The target is a DUF4258 domain-containing protein from Methylotuvimicrobium, possibly a single domain of it. The site comprises its C-terminal strand, the preceding loop and a neighboring helix.

Target sequence: MIEITANEARRLVRRGIVDSFRINNDSNRIRVFIVIGSEAGHVLNTSYPTIESAQRAIDELNWTGAVVID

Starting antibody Fv: VH: QVQLVQSGAEVKKPGSSVKVSCKASGGSLRNNIISWVRQAPGQGLEWMGWILLSEGKINYAQKFQGRVIITADESSNTAYMELNSLKSEDTAVYYCAKQGVYIIRSQGYIVPLYFNIWGQGTMVTVSS VL: DIVLTQTPLSLPVSLGDQASISCRSSQSLLSSDGTNYLHWYLQKPGQSPKLLIYKSSNRFSGVPDRFSGSGSGTDFTLKISRVEAEDLGVYFCSQNFKESINTFGAGTKLELK

A model of the two together, with the target as the first chain:
């Protein structure tokens, strides 16, 4: 699991290799994972107070595809 | 960046079928909703249905249920819409459009998002 | 099905005018996540629709700041602070929240007097 910045995630999105984003609320800690292929191998280095704030962060990466909300 | 390019205009007789293609470039269709929306001359937008390949899901507007077949081929990155039993009222520009999607696992919900990219449209004329 | 009612259906303006377009939903579009799933598009003559505002109030990339969206629940408004010639066309609201379907308003034609 690799923690990355928003700028690094934006570069991954721009490269066209991201398949989806995943929002996970694990023990009241909302995190955003980046899925490439079948692997959620990257995570944003920030946690979020709400599902909506995580959604906004993904919108700011210019992501327009699928977001899986667990 | 992603573009949707549709097949060319078609002229059809009543009772026949039309199949319009929508090829994506610059990104995969797999994890995106592809919707079909039509617009009769001088009229508003009418949603027909969508496909989401990654989930194996298809959803049709009730008005078109039984007449429309939406498919997609991941290897060619192309979506298709087939409309059967054509009538003169089916004369319209047919658009494919890409949507994002929220997949809510706890409720088994699929929430389509806004249409971010539209194809150029395909004019289908149904006349005797 | 959800019905989206746009008013007015035709909005004649002079360049430089402020314009305001309403979209009313038969059911609330406010999700439990706090998001309003209501979006606005502009279709210029002879073109495909283009996204302007998503989730009620967020300007899409490249959309001029003279466009603003507001509203929550059932009542939504698109405003143009100073209409320019490139803004002429038909404006549609849409929702895609309820029952995984997409619904469009009938459209508002913004046209010169």
């Amino acid at each position: 699991m690799i923690e990355i910045t928003a700028n690094e995630a934006r570069r991954l999105v721009r490269r066209g290799i991201v398949d989806s984003f995943r929002i996970n609320n694990d023990s009241n800690r909302i995190r955003v994972f980046i899925v490439i292929g079948s692997e959620a191998g990257h995570v944003l280095n920030t946690s979020y107070p709400t599902i909506e704030s995580a959604q906004r962060a993904i919108d700011e990466l210019n992501w327009t595809g699928a977001v899986v909300i667990d | 960046q992603v573009q949707l390019v549709q097949s060319g205009a078609e002229v059809k007789k009543p009772g026949s079928s039309v199949k319009v293609s929508c090829k994506a470039s610059g990104g995969s269709l797999r994890n995106n909703i592809i919707s079909w929306v039509r617009q009769a001359p001088g009229q508003g937008l009418e949603w027909m249905g969508w496909i989401l390949l990654s989930e194996g899901k298809i959803n049709y507007a009730q008005k078109f249920q039984g007449r429309v077949i939406i498919t997609a081929d991941e290897s060619s990155n192309t979506a298709y819409m087939e409309l059967n039993s054509l009538k003169s009222e089916d004369t319209a520009v047919y658009y494919c459009a890409k949507q994002g999607v929220y997949i809510i696992r706890s409720q088994g919900y699929i929430v389509p998002l806004y249409f971010n990219i539209w194809g150029q449209g395909t004019m289908v004329t149904v006349s005797s | 099905d959800i019905v989206l009612t746009q008013t007015p259906l035709s909005l004649p303006v002079s360049l430089g005018d402020q314009a305001s377009i309403s979209c009313r939903s038969s059911q609330s579009l406010l999700s439990s996540d706090g998001t309003n799933y209501l979006h606005w598009y502009l279709q210029k003559p002879g073109q495909s629709p283009k996204l302007l505002i998503y989730k009620s109030s967020n300007r899409f990339s490249g959309v001029p700041d003279r466009f603003s969206g507001s509203g929550s629940g059932t009542d939504f408004t698109l405003k143009i602070s100073r209409v320019e010639a490139e803004d002429l066309g038909v404006y549609f609201c849409s929702q895609n929240f309820k029952e995984s379907i997409n619904t469009f308003g009938a459209g508002t034609k913004l046209e010169l007097k």

Numbering runs sequentially along each chain and follows no antibody scheme. All structures are modeled, and each binding outcome is predicted from them rather than measured.

Initially, heavy-chain V101, I103 and R105 in CDR-H3 pair backbone to backbone with target G65, V67 and I69. Heavy-chain Y102 lies against target Q55, V67 and I69, while heavy-chain K98, G100 and N116 gather around target T64. Light-chain K55 forms a salt bridge with target D59.

Round 1 combines heavy-chain Y114→T and light-chain G34→H, which confer essentially no predicted change in binding against the starting design. The smaller threonine still grazes target T64, and the histidine stays marginal to target E52. Hydrogen bonds from heavy-chain K98 to target T64 and heavy-chain V101 to target G65 disappear, but new T64 contacts from heavy-chain N116 and light-chain Y54 may compensate. Neither edit is kept.

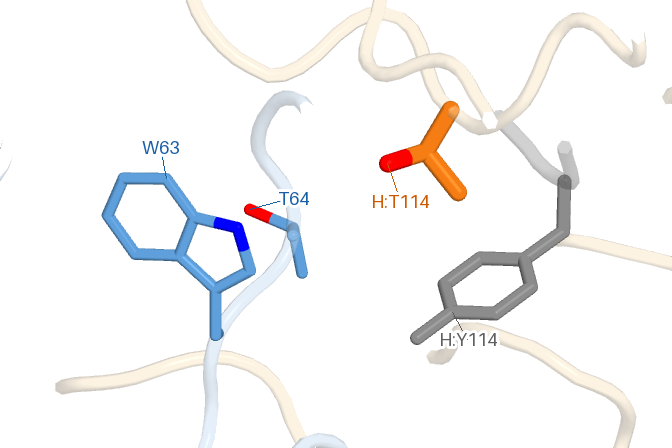
Heavy-chain Y114→T beside target W63 and T64, with the old side chain gray, the new one orange and target residues blue. The close-ups each come from a single predicted structure, whose polar contacts are dashed; the description keeps to bonds found in a majority of the models.

In round 2, if heavy-chain K98→S, G100→N and Y114→E go ahead, the starting design is expected to remain the better binder. Serine and glutamate make no lasting contact, and asparagine trades glycine's backbone bond with target T64 for packing there and a bond to target G65. A looser hold on this loop may be responsible.

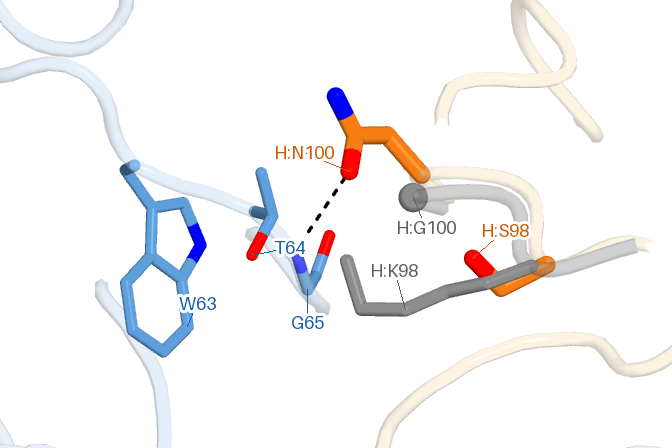
Heavy-chain G100→N and K98→S with target W63, T64 and G65.

Round 3 introduces heavy-chain R105→K and light-chain I101→P. Versus the starting design, this variant is predicted to be the stronger binder. Lysine keeps the positive charge, the backbone bond to target I69 and the contact with V68, but no longer rests on D70. Heavy-chain I104 now meets target I69, which may help, while the proline stays off the target. Both edits are carried forward, with their contributions unresolved.

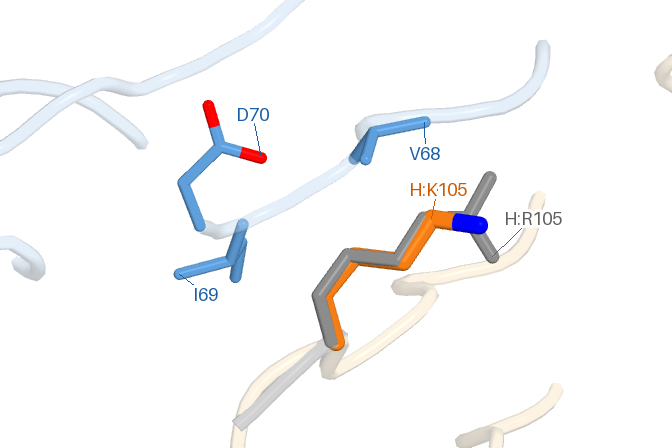
Heavy-chain R105→K with target V68, I69 and D70.

In round 4, heavy-chain V101→Y and I103→L render predicted binding far weaker than in the best design so far. The original residues pair with the target strand and cover its A66 and V68. The variant cannot be placed reliably, so its contacts offer no explanation.

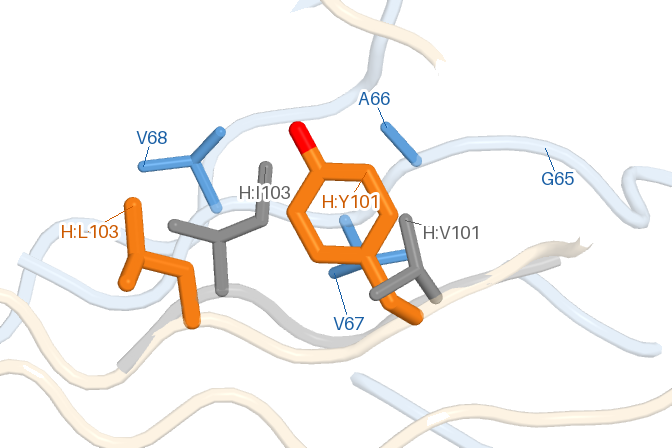
Heavy-chain I103→L and V101→Y with target G65 through V68.

What heavy-chain I103→L and N116→E with light-chain E99→D do in round 5 is sharply reduce predicted binding. Leucine preserves the strand pairing, but heavy-chain I104 leaves target I69, and the new glutamate lacks asparagine's bond to the target T64 backbone. Light-chain position 99 remains outside the interface.

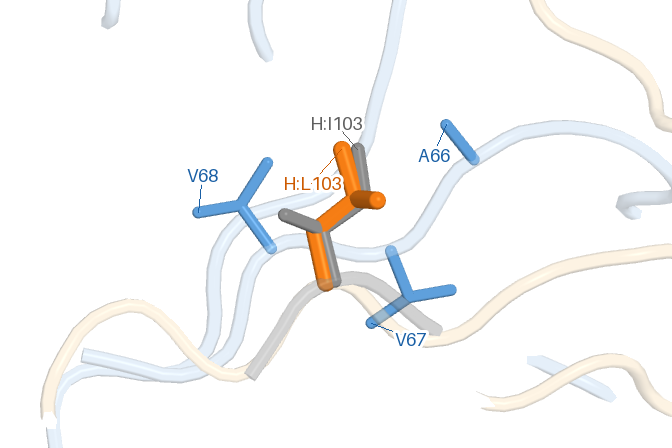
Heavy-chain I103→L with target A66, V67 and V68.

Round 6 tests heavy-chain N32→Y and V101→Y. Judged against the best design so far, they confer greatly diminished predicted binding. Heavy-chain position 32 loses its faint contact with target T64 and G65. Heavy-chain Y101 keeps valine's contacts, but the binder shifts and heavy-chain N116 loses its bond to the T64 backbone. The added aromatic bulk may be hard to accommodate in this background.

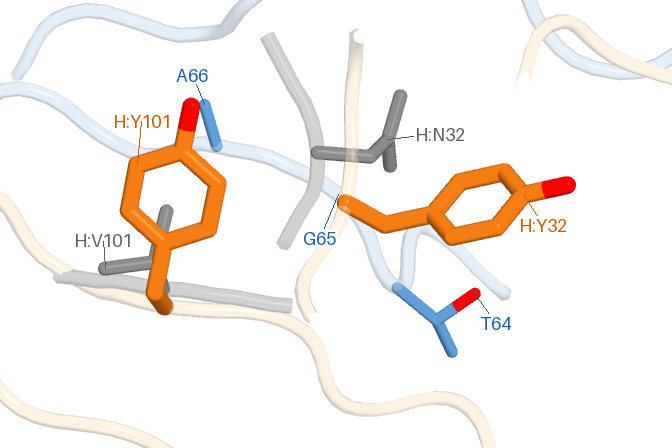
Heavy-chain V101→Y and N32→Y with target T64, G65 and A66.

If heavy-chain G26→R and light-chain G34→P are made, as in round 7, the best design so far is predicted to remain the better binder. The arginine does not engage the target, and proline, like glycine, only brushes target E52. Heavy-chain K98 loses its bond to the target T64 backbone, but contacts at the edited positions do not explain the decline.

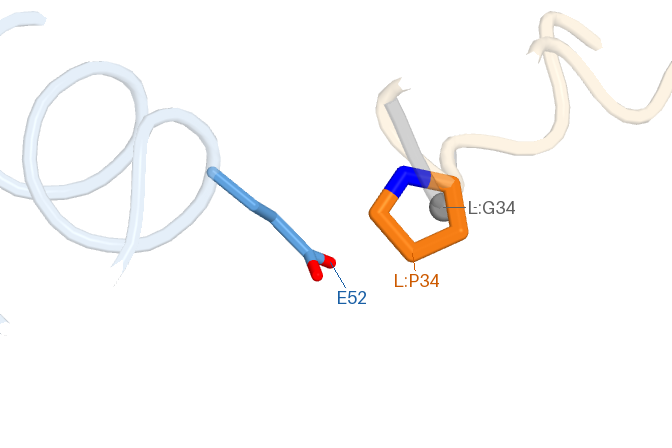
Light-chain G34→P near target E52, with the old binder laid onto the new pose.

Round 8 pairs heavy-chain I103→L and N116→E. Versus the best design so far, the variant is computed to be much the weaker binder. Leucine again retains isoleucine's contacts, while glutamate bonds to the side chain of target T64 instead of its backbone. The pair is thus harmful without the light-chain edit of round 5, although such modest contact changes hardly explain the size of the loss.

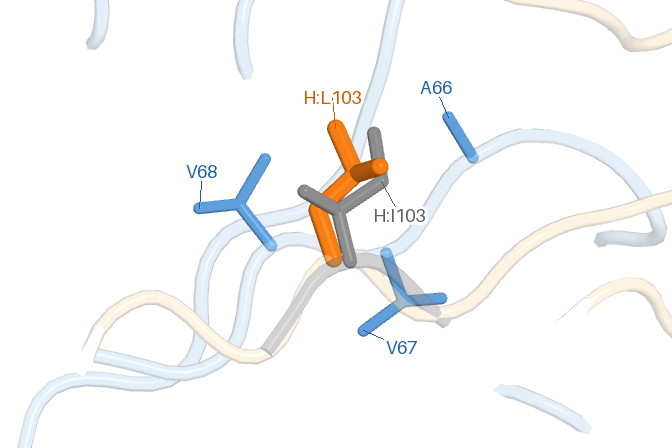
Heavy-chain I103→L beside target A66, V67 and V68.

In round 9, heavy-chain V101→Y, Y114→N and N116→E make modeled binding far weaker. Both new polar side chains hydrogen-bond to target T64, and tyrosine maintains the strand pairing. However, the binder moves, heavy-chain K98 releases T64 and heavy-chain Y102 leaves target I69. Local bonds apparently do not make up for a poorer overall fit.

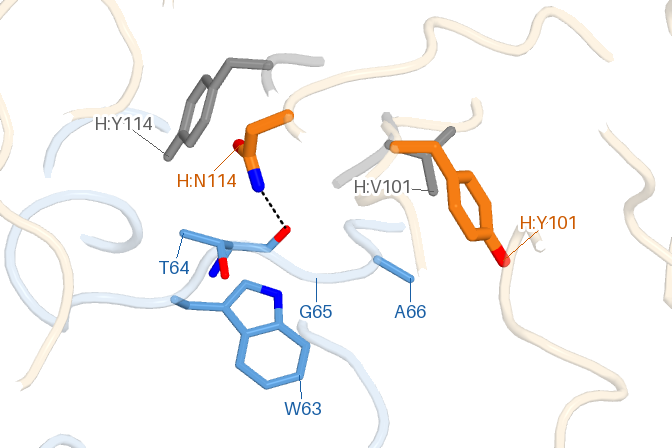
Heavy-chain V101→Y and Y114→N with target W63 through A66.

The effect of heavy-chain Y114→N and N116→E in round 10 is to leave predicted binding about as it was. Glutamate bonds to target T64, which asparagine only grazes. Heavy-chain K98 and V101 lose bonds to target T64 and G65 respectively, while light-chain Y54 reaches T64 and heavy-chain Q1 bonds to target G16. The pair is not kept, but it identifies heavy-chain V101→Y as the damaging addition in round 9.

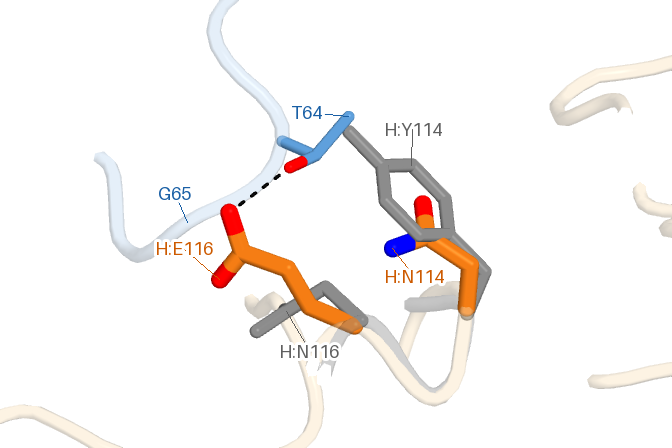
Heavy-chain N116→E and Y114→N near target T64 and G65, with the old binder laid onto the new pose.

Round 11 brings heavy-chain R30→S and light-chain Y54→V. Judged against the best design so far, they confer diminished predicted binding. Heavy-chain position 30 has no stable contact in either form. The framework tyrosine lies against target D59, whereas the shorter valine falls out of contact, making lost reach the likelier cause.

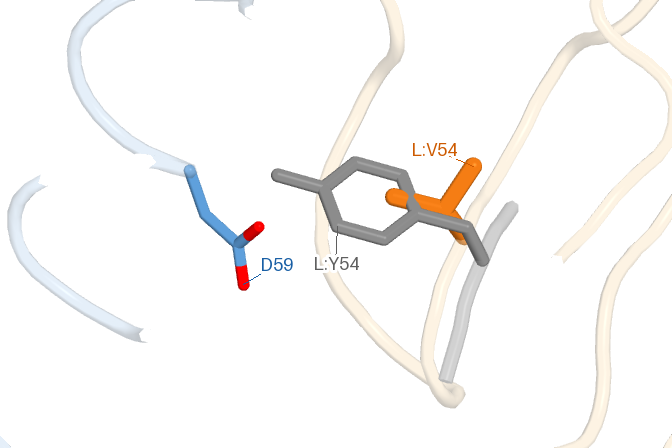
Light-chain Y54→V with target D59.

If round 12's heavy-chain V101→Y, I103→L and N116→E go ahead, the best design so far is expected to remain the better binder by a wide margin. Tyrosine lacks valine's backbone bond to target G65. Heavy-chain Y114 settles against target T64, heavy-chain K98 loses its bonds there, and glutamate bonds to the threonine's side chain instead of its backbone. Having tyrosine at both positions may crowd this loop.

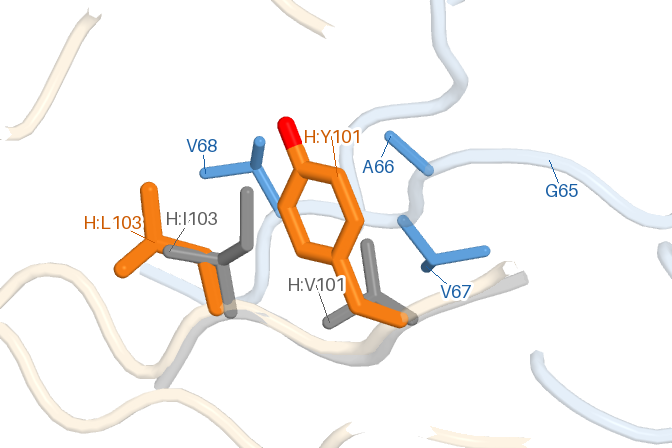
Heavy-chain I103→L and V101→Y beside target G65 through V68.

Round 13 makes heavy-chain I103→Q and N116→H. Versus the best design so far, this is predicted to be a far weaker binder. No dependable arrangement emerges, so the new contacts are unknown. Polar glutamine may be a poor substitute for isoleucine against hydrophobic target V68, but the histidine replacing a partner of target T64 could also contribute.

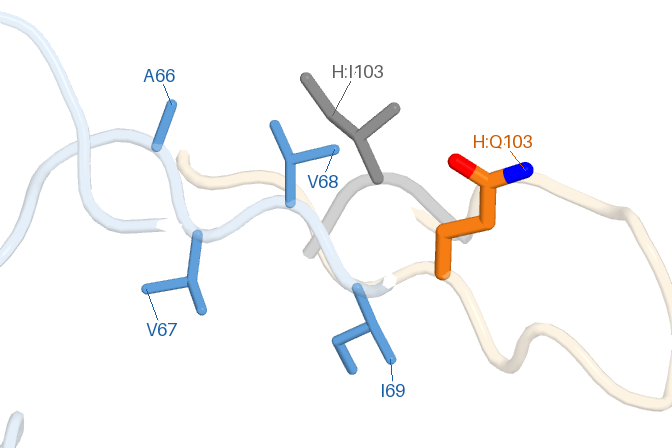
Heavy-chain I103→Q with target A66 through I69.

In round 14, heavy-chain K105→R and N116→Q with light-chain D33→H render the modeled binder much less adherent. Arginine reproduces lysine's contacts. The longer glutamine misses asparagine's bond to the target T64 backbone, and histidine loses aspartate's slight contact with target Q55. No single edit can be blamed.

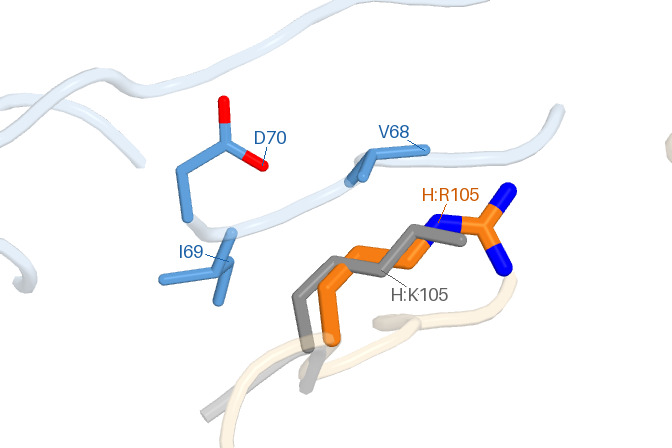
Heavy-chain K105→R with target V68, I69 and D70.

What heavy-chain V101→Y, I103→L and Y114→N do in round 15 is boost predicted binding. Strand pairing holds, and asparagine sits against target T64, which the old tyrosine only skimmed. Heavy-chain N116 adds a bond to T64, and light-chain Y54 gains contact with T64 and a bond to the target D59 backbone, although heavy-chain K98 and I104 lose their contacts. Only Y114→N separates this variant from round 4, so the smaller residue rescues the other two edits, perhaps by freeing space. All three are carried forward.

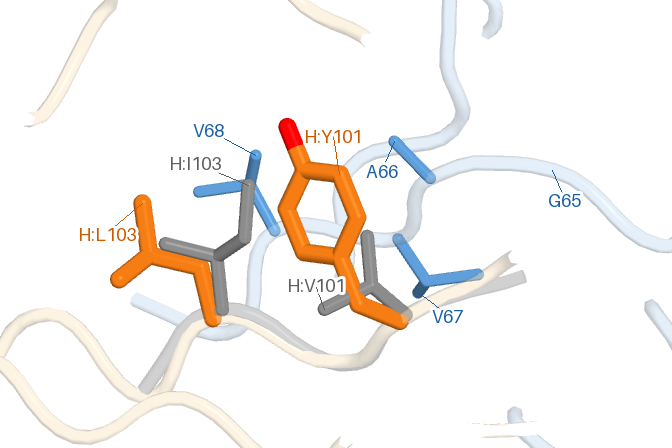
Heavy-chain I103→L and V101→Y alongside target G65 through V68.

Round 16 applies heavy-chain N114→Y and light-chain N58→D. Judged against the best design so far, they confer greatly diminished predicted binding. The replaced asparagines respectively rest on target T64 and skim target D59, but the variant has no trustworthy placement. Restoring the heavy chain of round 4 may be enough to explain the loss, and a negative charge near D59 could add repulsion.

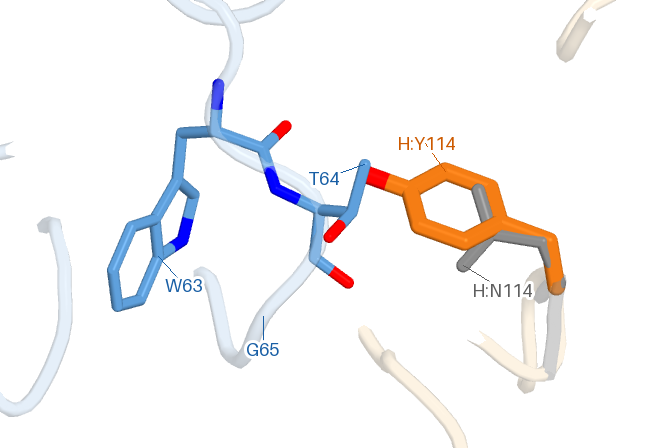
Heavy-chain N114→Y near target W63, T64 and G65, with the variant laid onto the earlier design's pose.

If heavy-chain N116→E and light-chain N96→T go ahead in round 17, the best design so far is predicted to be outperformed. Glutamate holds the side chain of target T64 while heavy-chain N114 takes over bonding to its backbone, a division that may explain why glutamate suits this background. Light-chain T96 stays off the target. Light-chain D33 exchanges packing against target E52 for a bond to Q55, and light-chain Y54 loses its packing against target D59. Both edits are carried forward, neither having been tested alone.

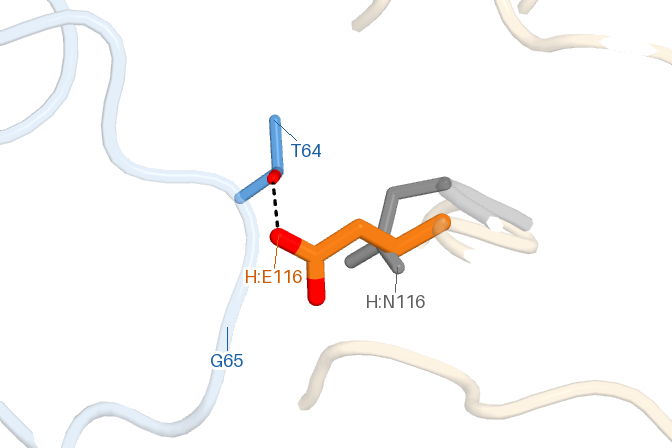
Heavy-chain N116→E with target T64 and G65.

In round 18, heavy-chain Y102→F and light-chain S32→G render predicted binding far weaker. Lacking the hydroxyl, phenylalanine loses the bond to target Q55 and the packing against Q55 and I69, retaining only V67. Glycine gives up a faint contact with target E52. Light-chain D33 also loses its Q55 bond, and light-chain Y54 leaves target N62. The hydroxyl plausibly helps anchor the binder to the helix, though its effect is not isolated.

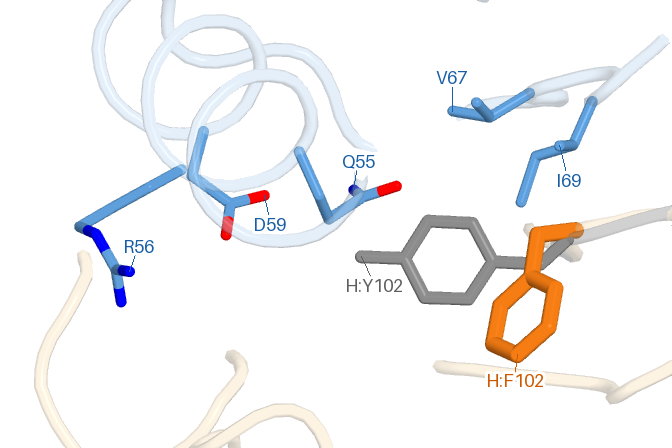
Heavy-chain Y102→F with target Q55, R56, D59, V67 and I69.

The best design overall comes from round 17 and is predicted to bind far better than the start. It carries heavy-chain V101→Y, I103→L, R105→K, Y114→N and N116→E, with light-chain N96→T and I101→P.

Final sequence: VH: QVQLVQSGAEVKKPGSSVKVSCKASGGSLRNNIISWVRQAPGQGLEWMGWILLSEGKINYAQKFQGRVIITADESSNTAYMELNSLKSEDTAVYYCAKQGYYLIKSQGYIVPLNFEIWGQGTMVTVSS VL: DIVLTQTPLSLPVSLGDQASISCRSSQSLLSSDGTNYLHWYLQKPGQSPKLLIYKSSNRFSGVPDRFSGSGSGTDFTLKISRVEAEDLGVYFCSQTFKESPNTFGAGTKLELK

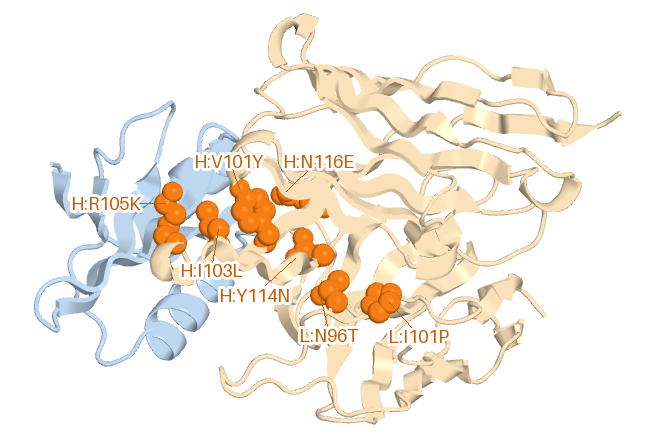
The final complex, with the target pale blue, the binder pale orange and side chains that differ from the start as orange spheres.

The predictions favor a CDR-H3 that pairs with the target strand through the backbone of heavy-chain positions 101, 103 and 105. Tyrosine, leucine and lysine there cover target A66, V68 and D70. Target T64 is best served by compact, polar heavy-chain N114 together with the hydrogen-bond acceptor heavy-chain E116. Along the helix, the favored design offers heavy-chain Y102 and light-chain D33 as hydrogen-bond partners for target Q55, and meets target D59 with aromatic light-chain Y54 and positive light-chain K55.

These preferences depend on one another. In the heavy chain, Y101 and L103 are favored only together and with N114, and E116 is tolerated only in designs that also have N114. The predictions disfavor combinations that put a polar residue at heavy-chain 103, remove the hydroxyl of heavy-chain Y102, shorten light-chain Y54, or leave bulky tyrosines at both heavy-chain 101 and 114.